# Fitting a helical minibinder to a HigA antitoxin

A protein surface that mixes oily side chains with charged ones poses an awkward chemical problem. A binder gains by covering the hydrophobic parts, but it pays for every polar group that it takes out of water without supplying a new partner. Our target presents such a surface. It is a bacterial addiction module antidote protein of the HigA family, and we approach it with a 72-residue minibinder.

The target sequence is: MNKRNFDPIHPGEILLEEFLKPMEISQEQLAEDTNIPLQKISGIVQGKQDINADIALRLGHFLGMEAQFWMNLQVRYDLIFTQTKLAEHLLKEVRPFSMMYPKTPLQSVSVSP

The starting binder is: STPAERQLRRDHATVREMFKKLRQVLKGEPVDPRQVLRDVFAAREEVRGNAENAFNVQDMIDVVQAWIKRFQ

Folding the sequences together gives this model.
């Protein structure tokens, strides 16, 4: 958490630190006003629960913002987090679609002579 | 500090200031939403070197634009 430049920011951190705390909205009040269970709100804020479309719409309506804001934050988090975990494995497990191959082998061929 | 570290600190401060302006709009404070929109556009240009910050600022632009439409 202290090295935010290298870790993706969970949308729950944005909700807590940039909205709830500065706007003096408790998690209990948020749960009451959005009809989202308090346990789910707590999980989101702790980074243990995803924001799905239903939650994004409820938060958007409550705060007066587009639900897409929350979905965009969640998508960016998921991609960065997954990319961080799978970077090397992705290159081994997924073959890009390609109709063209280099005629010359990769750099390793130069040791032939 | 290095130039890259100074730029990162400036970008973070810019993003936090934009969240403050967004909160002012959402709380119904008497701010000019068109001025807030101009400020957020300018912030997007300032932080363009950090993709996560630039995307956060673009999302704020979308919220402010929707807010202006709501109150017309």
């Amino acid at each position: 958490m202290n090295k935010r430049n290298f870790d993706p920011i969970h949308p729950g951190e944005i909700l807590l630190e940039e909205f709830l705390k500065p706007m003096e909205i408790s998690q209990e009040q948020l749960a009451e006003d959005t009809n989202i269970p308090l346990q789910k709100i707590s999980g989101i804020v702790q980074g243990k629960q995803d924001i799905n479309a239903d939650i994004a719409l409820r938060l958007g309506h409550f705060l007066g913002m587009e639900a897409q804001f929350w979905m965009n934050l969640q998508v960016r988090y998921d991609l960065i987090f997954t990319q961080t975990k799978l970077a090397e494995h992705l290159l081994k497990e997924v073959r890009p679609f390609s109709m063209m191959y280099p005629k010359t082998p990769l750099q390793s061929v130069s040791v032939s002579p | 500090s290095t130039p890259a570290e100074r730029q990162l600190r400036r970008d973070h401060a810019t993003v936090r200031e934009m969240f403050k302006k967004l909160r002012q709009v959402l709380k119904g404070e008497p701010v000019d939403p068109r001025q807030v929109l101009r400020d957020v556009f300018a912030a997007r240009e300032e932080v363009r070197g950090n993709a996560e910050n630039a995307f956060n600022v673009q999302d704020m632009i979308d919220v402010v634009q929707a807010w202006i439409k709501r109150f017309q």

All the structures and binding effects here are computed predictions, and none is a laboratory measurement. Each variant makes one edit to the best design so far, which we call the incumbent, and is judged against it. The first incumbent is the starting binder, which has no reliably predicted position on the target.

## The binder's first and third helices

We begin in helix 1 with H12->L, and predicted binding worsens. The edit trades a polar imidazole ring for a branched hydrocarbon. Neither version of the binder is placed on the target with confidence, so we have no contacts to explain the loss.

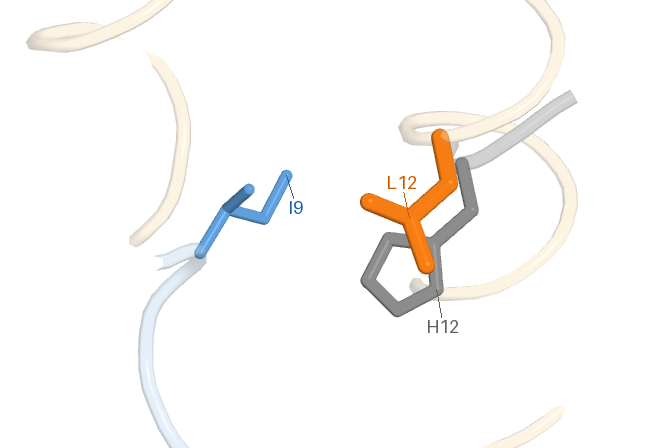
H12->L near target I9, with the old binder laid onto the new pose, the old side chain in gray, the new one in orange and the target residue in blue. Dashes in these pictures mark polar contacts in a single prediction; only those that persist from model to model count as bonds in the text.

If we put M60->K into helix 3, the target is expected to find the binder a looser partner. Methionine and lysine are both long and flexible, but lysine ends in a charge that is costly to bury. That is only a possible cause, since the pose is uncertain before and after.

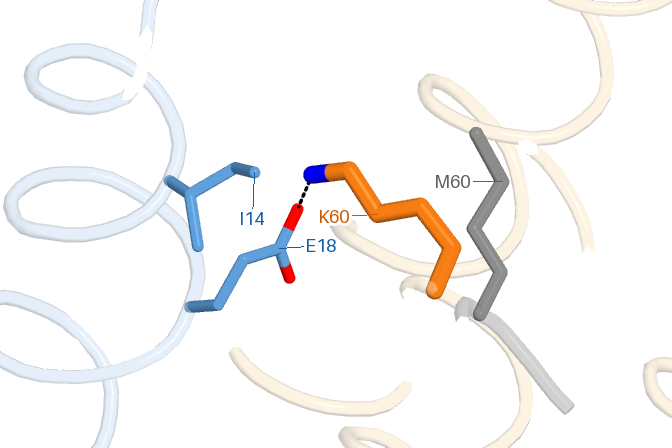
M60->K with target I14 and E18, the old binder superimposed on the new pose.

Back in helix 1, L26->F makes the design bind worse in the prediction. Both side chains are hydrophobic, which suggests that the size or flat shape of the ring is the trouble. Without a dependable pose, we cannot say what it might disturb.

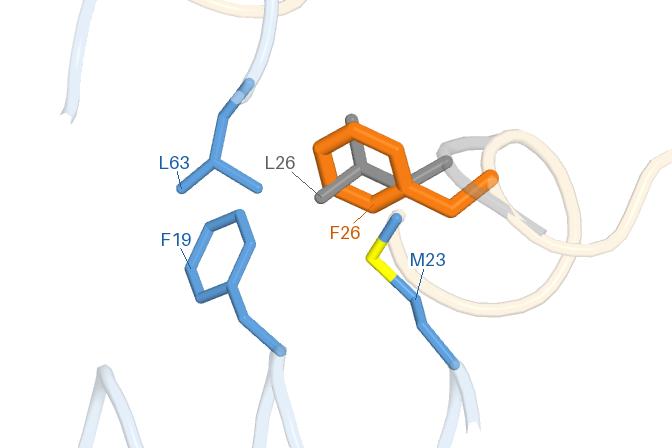
L26->F with target F19, M23 and L63, the old binder laid onto the new pose.

For the F55->Y variant, in helix 3, we'd expect binding on par with the incumbent's. Tyrosine keeps the aromatic ring and adds a hydroxyl group. The addition seems to be tolerated, but the binder's placement remains unsettled, and we keep phenylalanine.

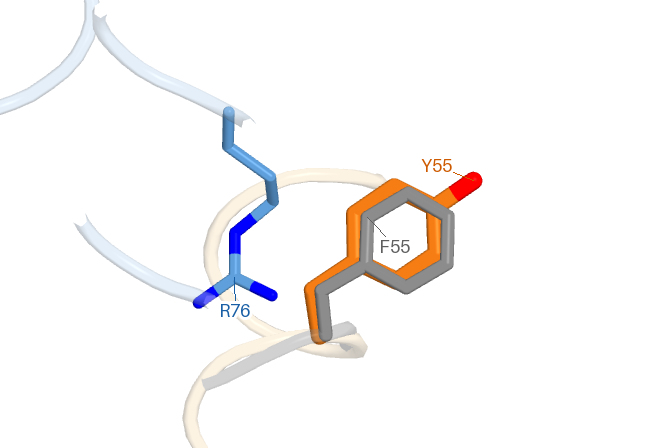
F55->Y beside target R76.

Predicted binding holds with D11->N. This edit removes a negative charge from helix 1 while nearly preserving the side chain's shape. The charge appears to matter little in a binder that still has no clear pose, and the edit is not carried forward.

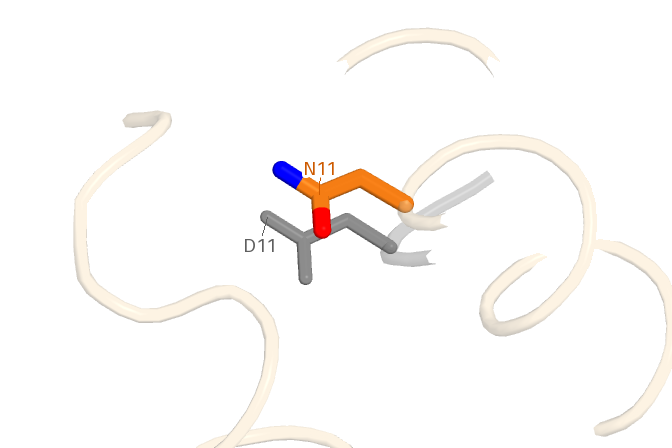
D11->N, with no target residue close enough to be drawn.

Build L22->V into the same helix, and the target gets what is modelled as a looser partner. Valine is shorter than leucine and branches next to the backbone, which generally suits a helix less well. Lost packing or a less stable helix could be responsible, but there are no trustworthy contacts to decide between them.

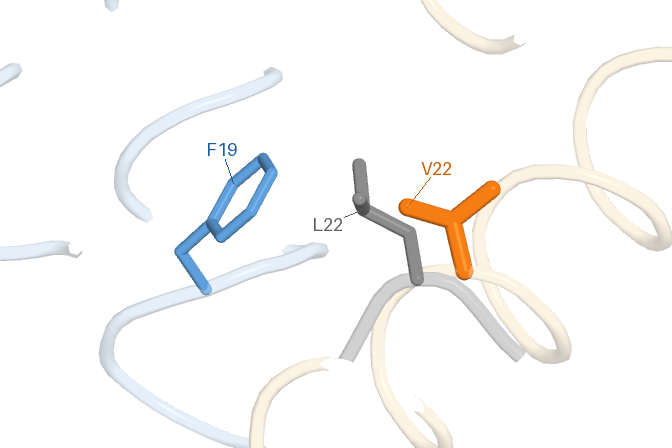
L22->V beside target F19.

In helix 3, D59->Y makes the design a poorer predicted binder. A small carboxylate gives way to a large, neutral ring, so charge and size change together. With the complex still ill defined, we cannot tell which matters more.

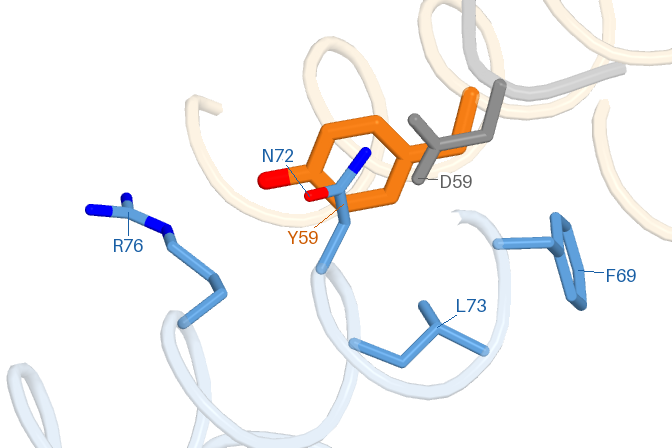
D59->Y among target F69, N72, L73 and R76.

For R23->Y, in helix 1, we'd expect weaker binding than the incumbent's. Arginine offers a positive charge on a long, flexible arm, whereas tyrosine is stiffer and cannot form a salt bridge. Losing the charge may be the cost, although neither pose is firm enough to show it.

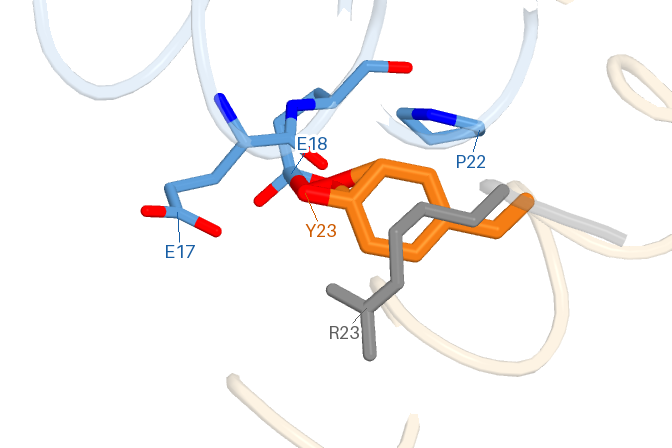
R23->Y with target E17, E18 and P22, the old binder superimposed on the new pose.

With L8->Y, early in helix 1, computed binding holds. The incumbent gives us no reliable contacts for leucine, but in this variant the tyrosine rests against R4, in the target's N-terminal loop. That contact brings no clear overall advantage, so the starting binder remains the incumbent.

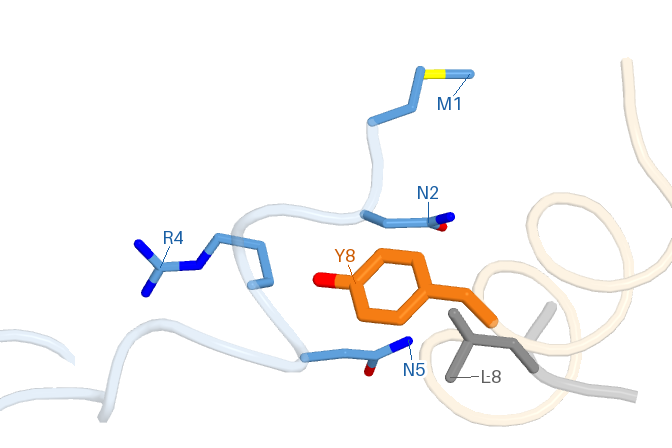
L8->Y with target M1, N2, R4 and N5.

## Binder position 56, in helix 3

If N56->D goes into the binder, the target is predicted to hold it more loosely. Aspartate has much the same shape as asparagine, but its full charge makes it harder to pull out of water. The pose is doubtful with either residue, so contacts offer no explanation.

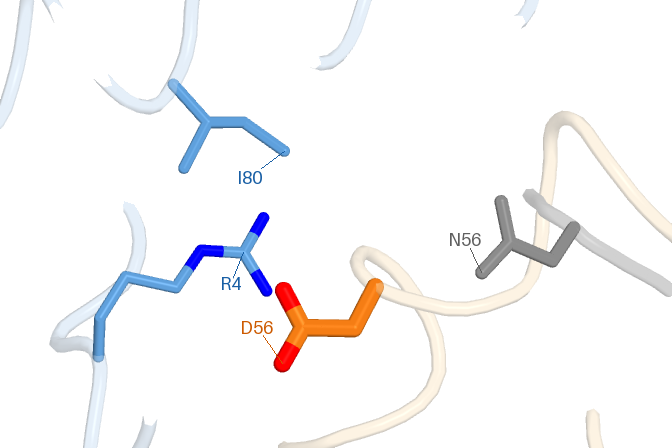
N56->D with target R4 and I80, the old binder laid onto the new pose.

At the same position, N56->I makes the design bind far better in the prediction. With asparagine, the binder has no settled place on the target. With isoleucine it has one, and the new side chain packs against L73 on a target helix.

Now compare the residues we have seen here. The charged one fares worst, the neutral amide comes next, and the hydrocarbon is far ahead. A reasonable inference is that position 56 faces a nonpolar environment, where a polar group would give up its water and get little in return. The N56->I variant becomes the incumbent.

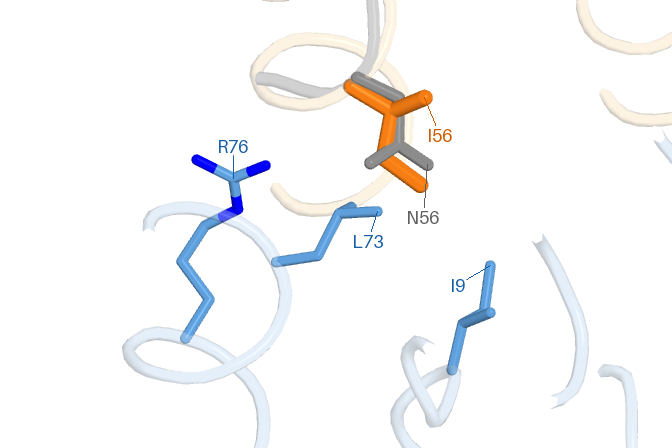
N56->I with target I9, L73 and R76.

## The target's N-terminal loop and the helix bearing R76

For the L8->F variant, built on this new incumbent, we'd expect binding to stay about the same. The binder's leucine only grazes target N5, while phenylalanine lies against target F6. Both aromatic residues tried at position 8 therefore reach the loop without a clear benefit. Perhaps this stretch of the target is too mobile to reward extra packing. We keep leucine.

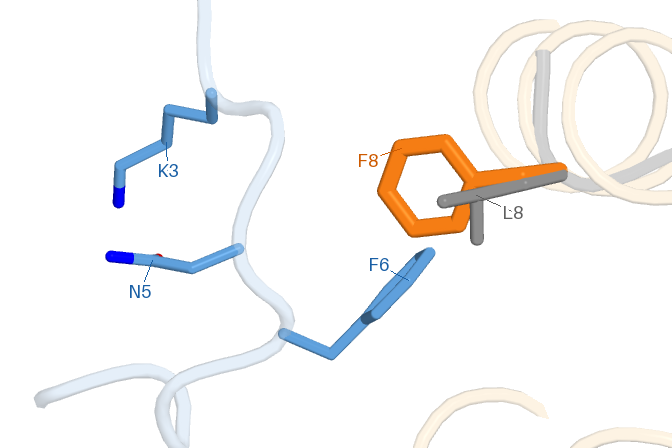
L8->F with target K3, N5 and F6.

Modelled binding worsens with D59->W, in helix 3. In the incumbent, the aspartate packs against target F69 and N72, forms a hydrogen bond with N72 and makes a salt bridge with R76. Tryptophan spreads over target F69, N72, L73 and R76, but makes neither polar interaction.

The effects reach further along the helix: binder E52 gains a salt bridge with target R76, and binder I56 loses its packing on target L73. Broader coverage apparently fails to repay the lost interactions. Tyrosine also fares worse at position 59, so both results fit a preference for a small acidic side chain, and D59 stays.

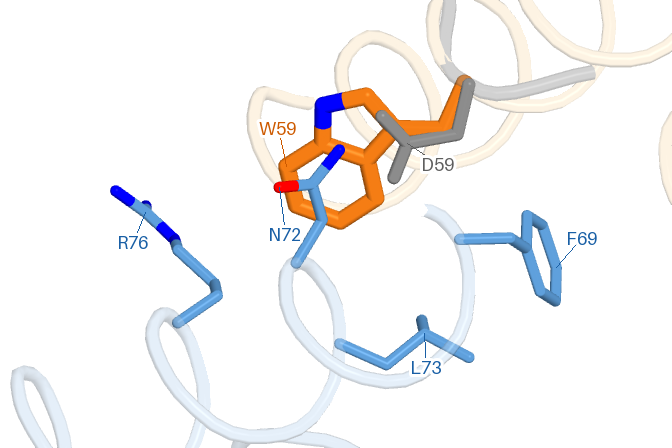
D59->W among target F69, N72, L73 and R76.

Introduce N53->L, near the start of helix 3, and the target is expected to find the binder a tighter partner. Asparagine makes no consistent contact with the target, and leucine only brushes target I9. So light a touch hardly explains the gain. Leucine also favors a helical backbone more than asparagine does, so it may help by steadying this end of the helix. The edit joins N56->I in the incumbent.

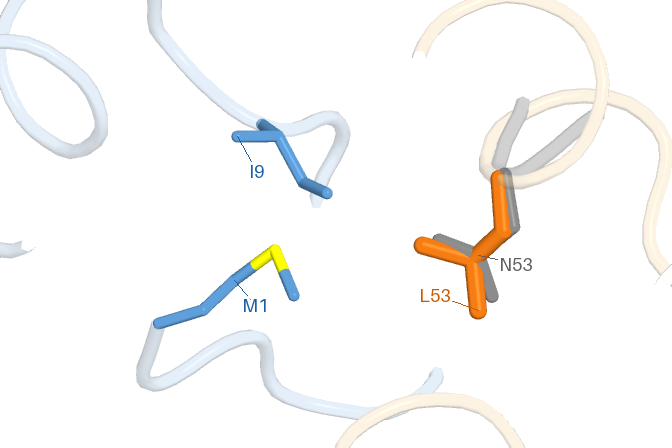
N53->L with target M1 and I9.

Tried again on this background, H12->L leaves the design binding about the same in the prediction. The histidine in helix 1 just reaches target K3, whereas leucine packs against both M1 and K3. As at binder position 8, more contact with the tip of the target's loop brings no evident reward, and we keep histidine. Remember that this very edit is unfavorable in the starting binder: its effect depends on the design around it.

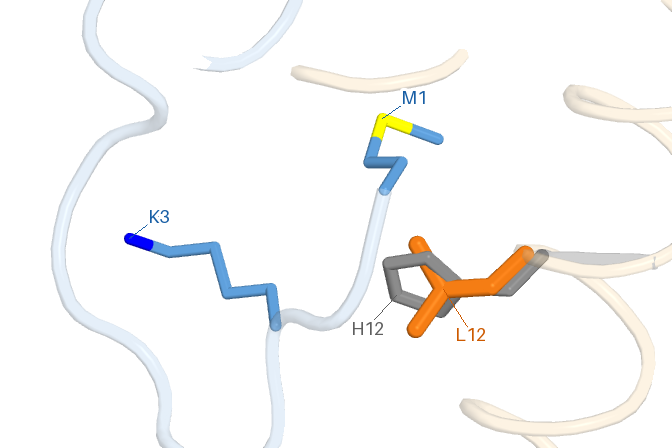
H12->L with target M1 and K3.

For the E52->F variant, in helix 3, we'd expect binding to be far weaker than the incumbent's. The glutamate packs against target P8, I9 and I80, forms a salt bridge with K3 and makes a hydrogen bond to the backbone of I9. Phenylalanine retains those packing partners and adds target R76, but its ring can replace neither the salt bridge nor the hydrogen bond.

The likely lesson is that hydrophobic neighbors do not always call for a hydrophobic residue. A loop's backbone has polar groups that need partners, and glutamate can supply one while its carbon atoms still pack. We keep E52.

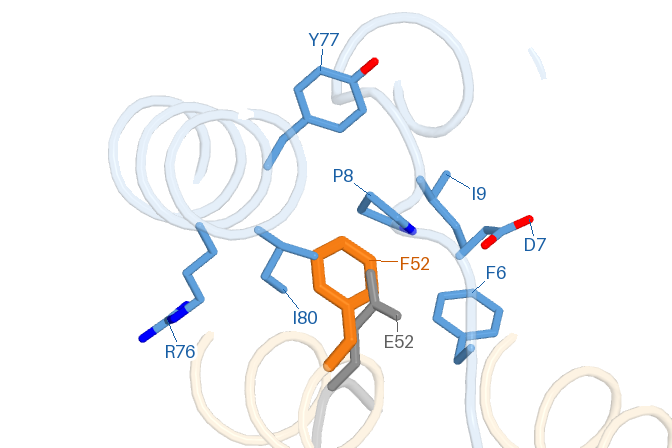
E52->F with nearby target residues, including P8, I9, R76 and I80.

## The interface as a whole

The best design in the series carries N56->I and N53->L. It is predicted to bind far better than the starting binder, and its interface is modelled with confidence.

Its sequence is: STPAERQLRRDHATVREMFKKLRQVLKGEPVDPRQVLRDVFAAREEVRGNAELAFIVQDMIDVVQAWIKRFQ

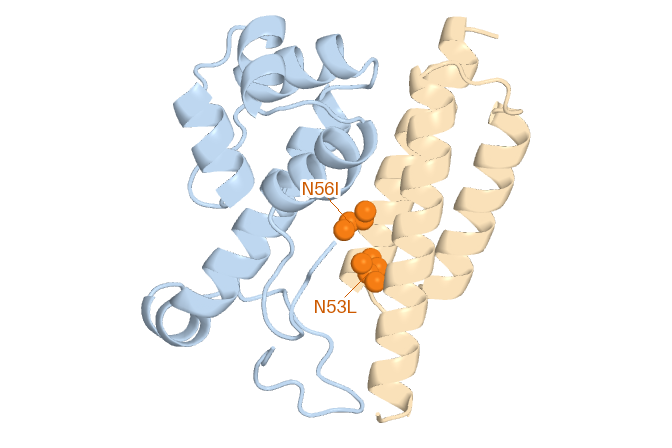
The whole final complex, with the target in pale blue, the binder in pale orange and the side chains that differ from the start as orange spheres.

So what does this target want from a binder? Along helix 1, the predictions favor hydrophobic coverage with a matching charge beside it. Binder F19 lies against target I14, E18, F19 and F69, while binder L26 meets target M65 and binder K27 meets target M23. Binder R23 packs against target P22 and M23, and engages target E18 through a salt bridge and a hydrogen bond to its backbone.

Along helix 3, they favor aliphatic side chains at positions 56 and 53, with isoleucine at 56 giving the largest gain. On either side belong acidic residues: E52 for target K3 and the I9 backbone, and D59 for target N72 and R76. Binder F55 rests against target R76, binder V63 against target M65 and F69, and binder A66 against target E66. The roles of binder F19, K27, V63 and A66 come from the modelled structure alone, since no variant changes them.

The predictions argue against trading either acid for an aromatic ring, and against asparagine or aspartate at 56. With less structural support, they also disfavor valine at 22, tyrosine at 23, phenylalanine at 26 and lysine at 60, while extra packing from positions 8 and 12 earns little. Overall, they favor adding hydrophobic character where a polar side chain has no evident partner, and keeping the charges that the target answers.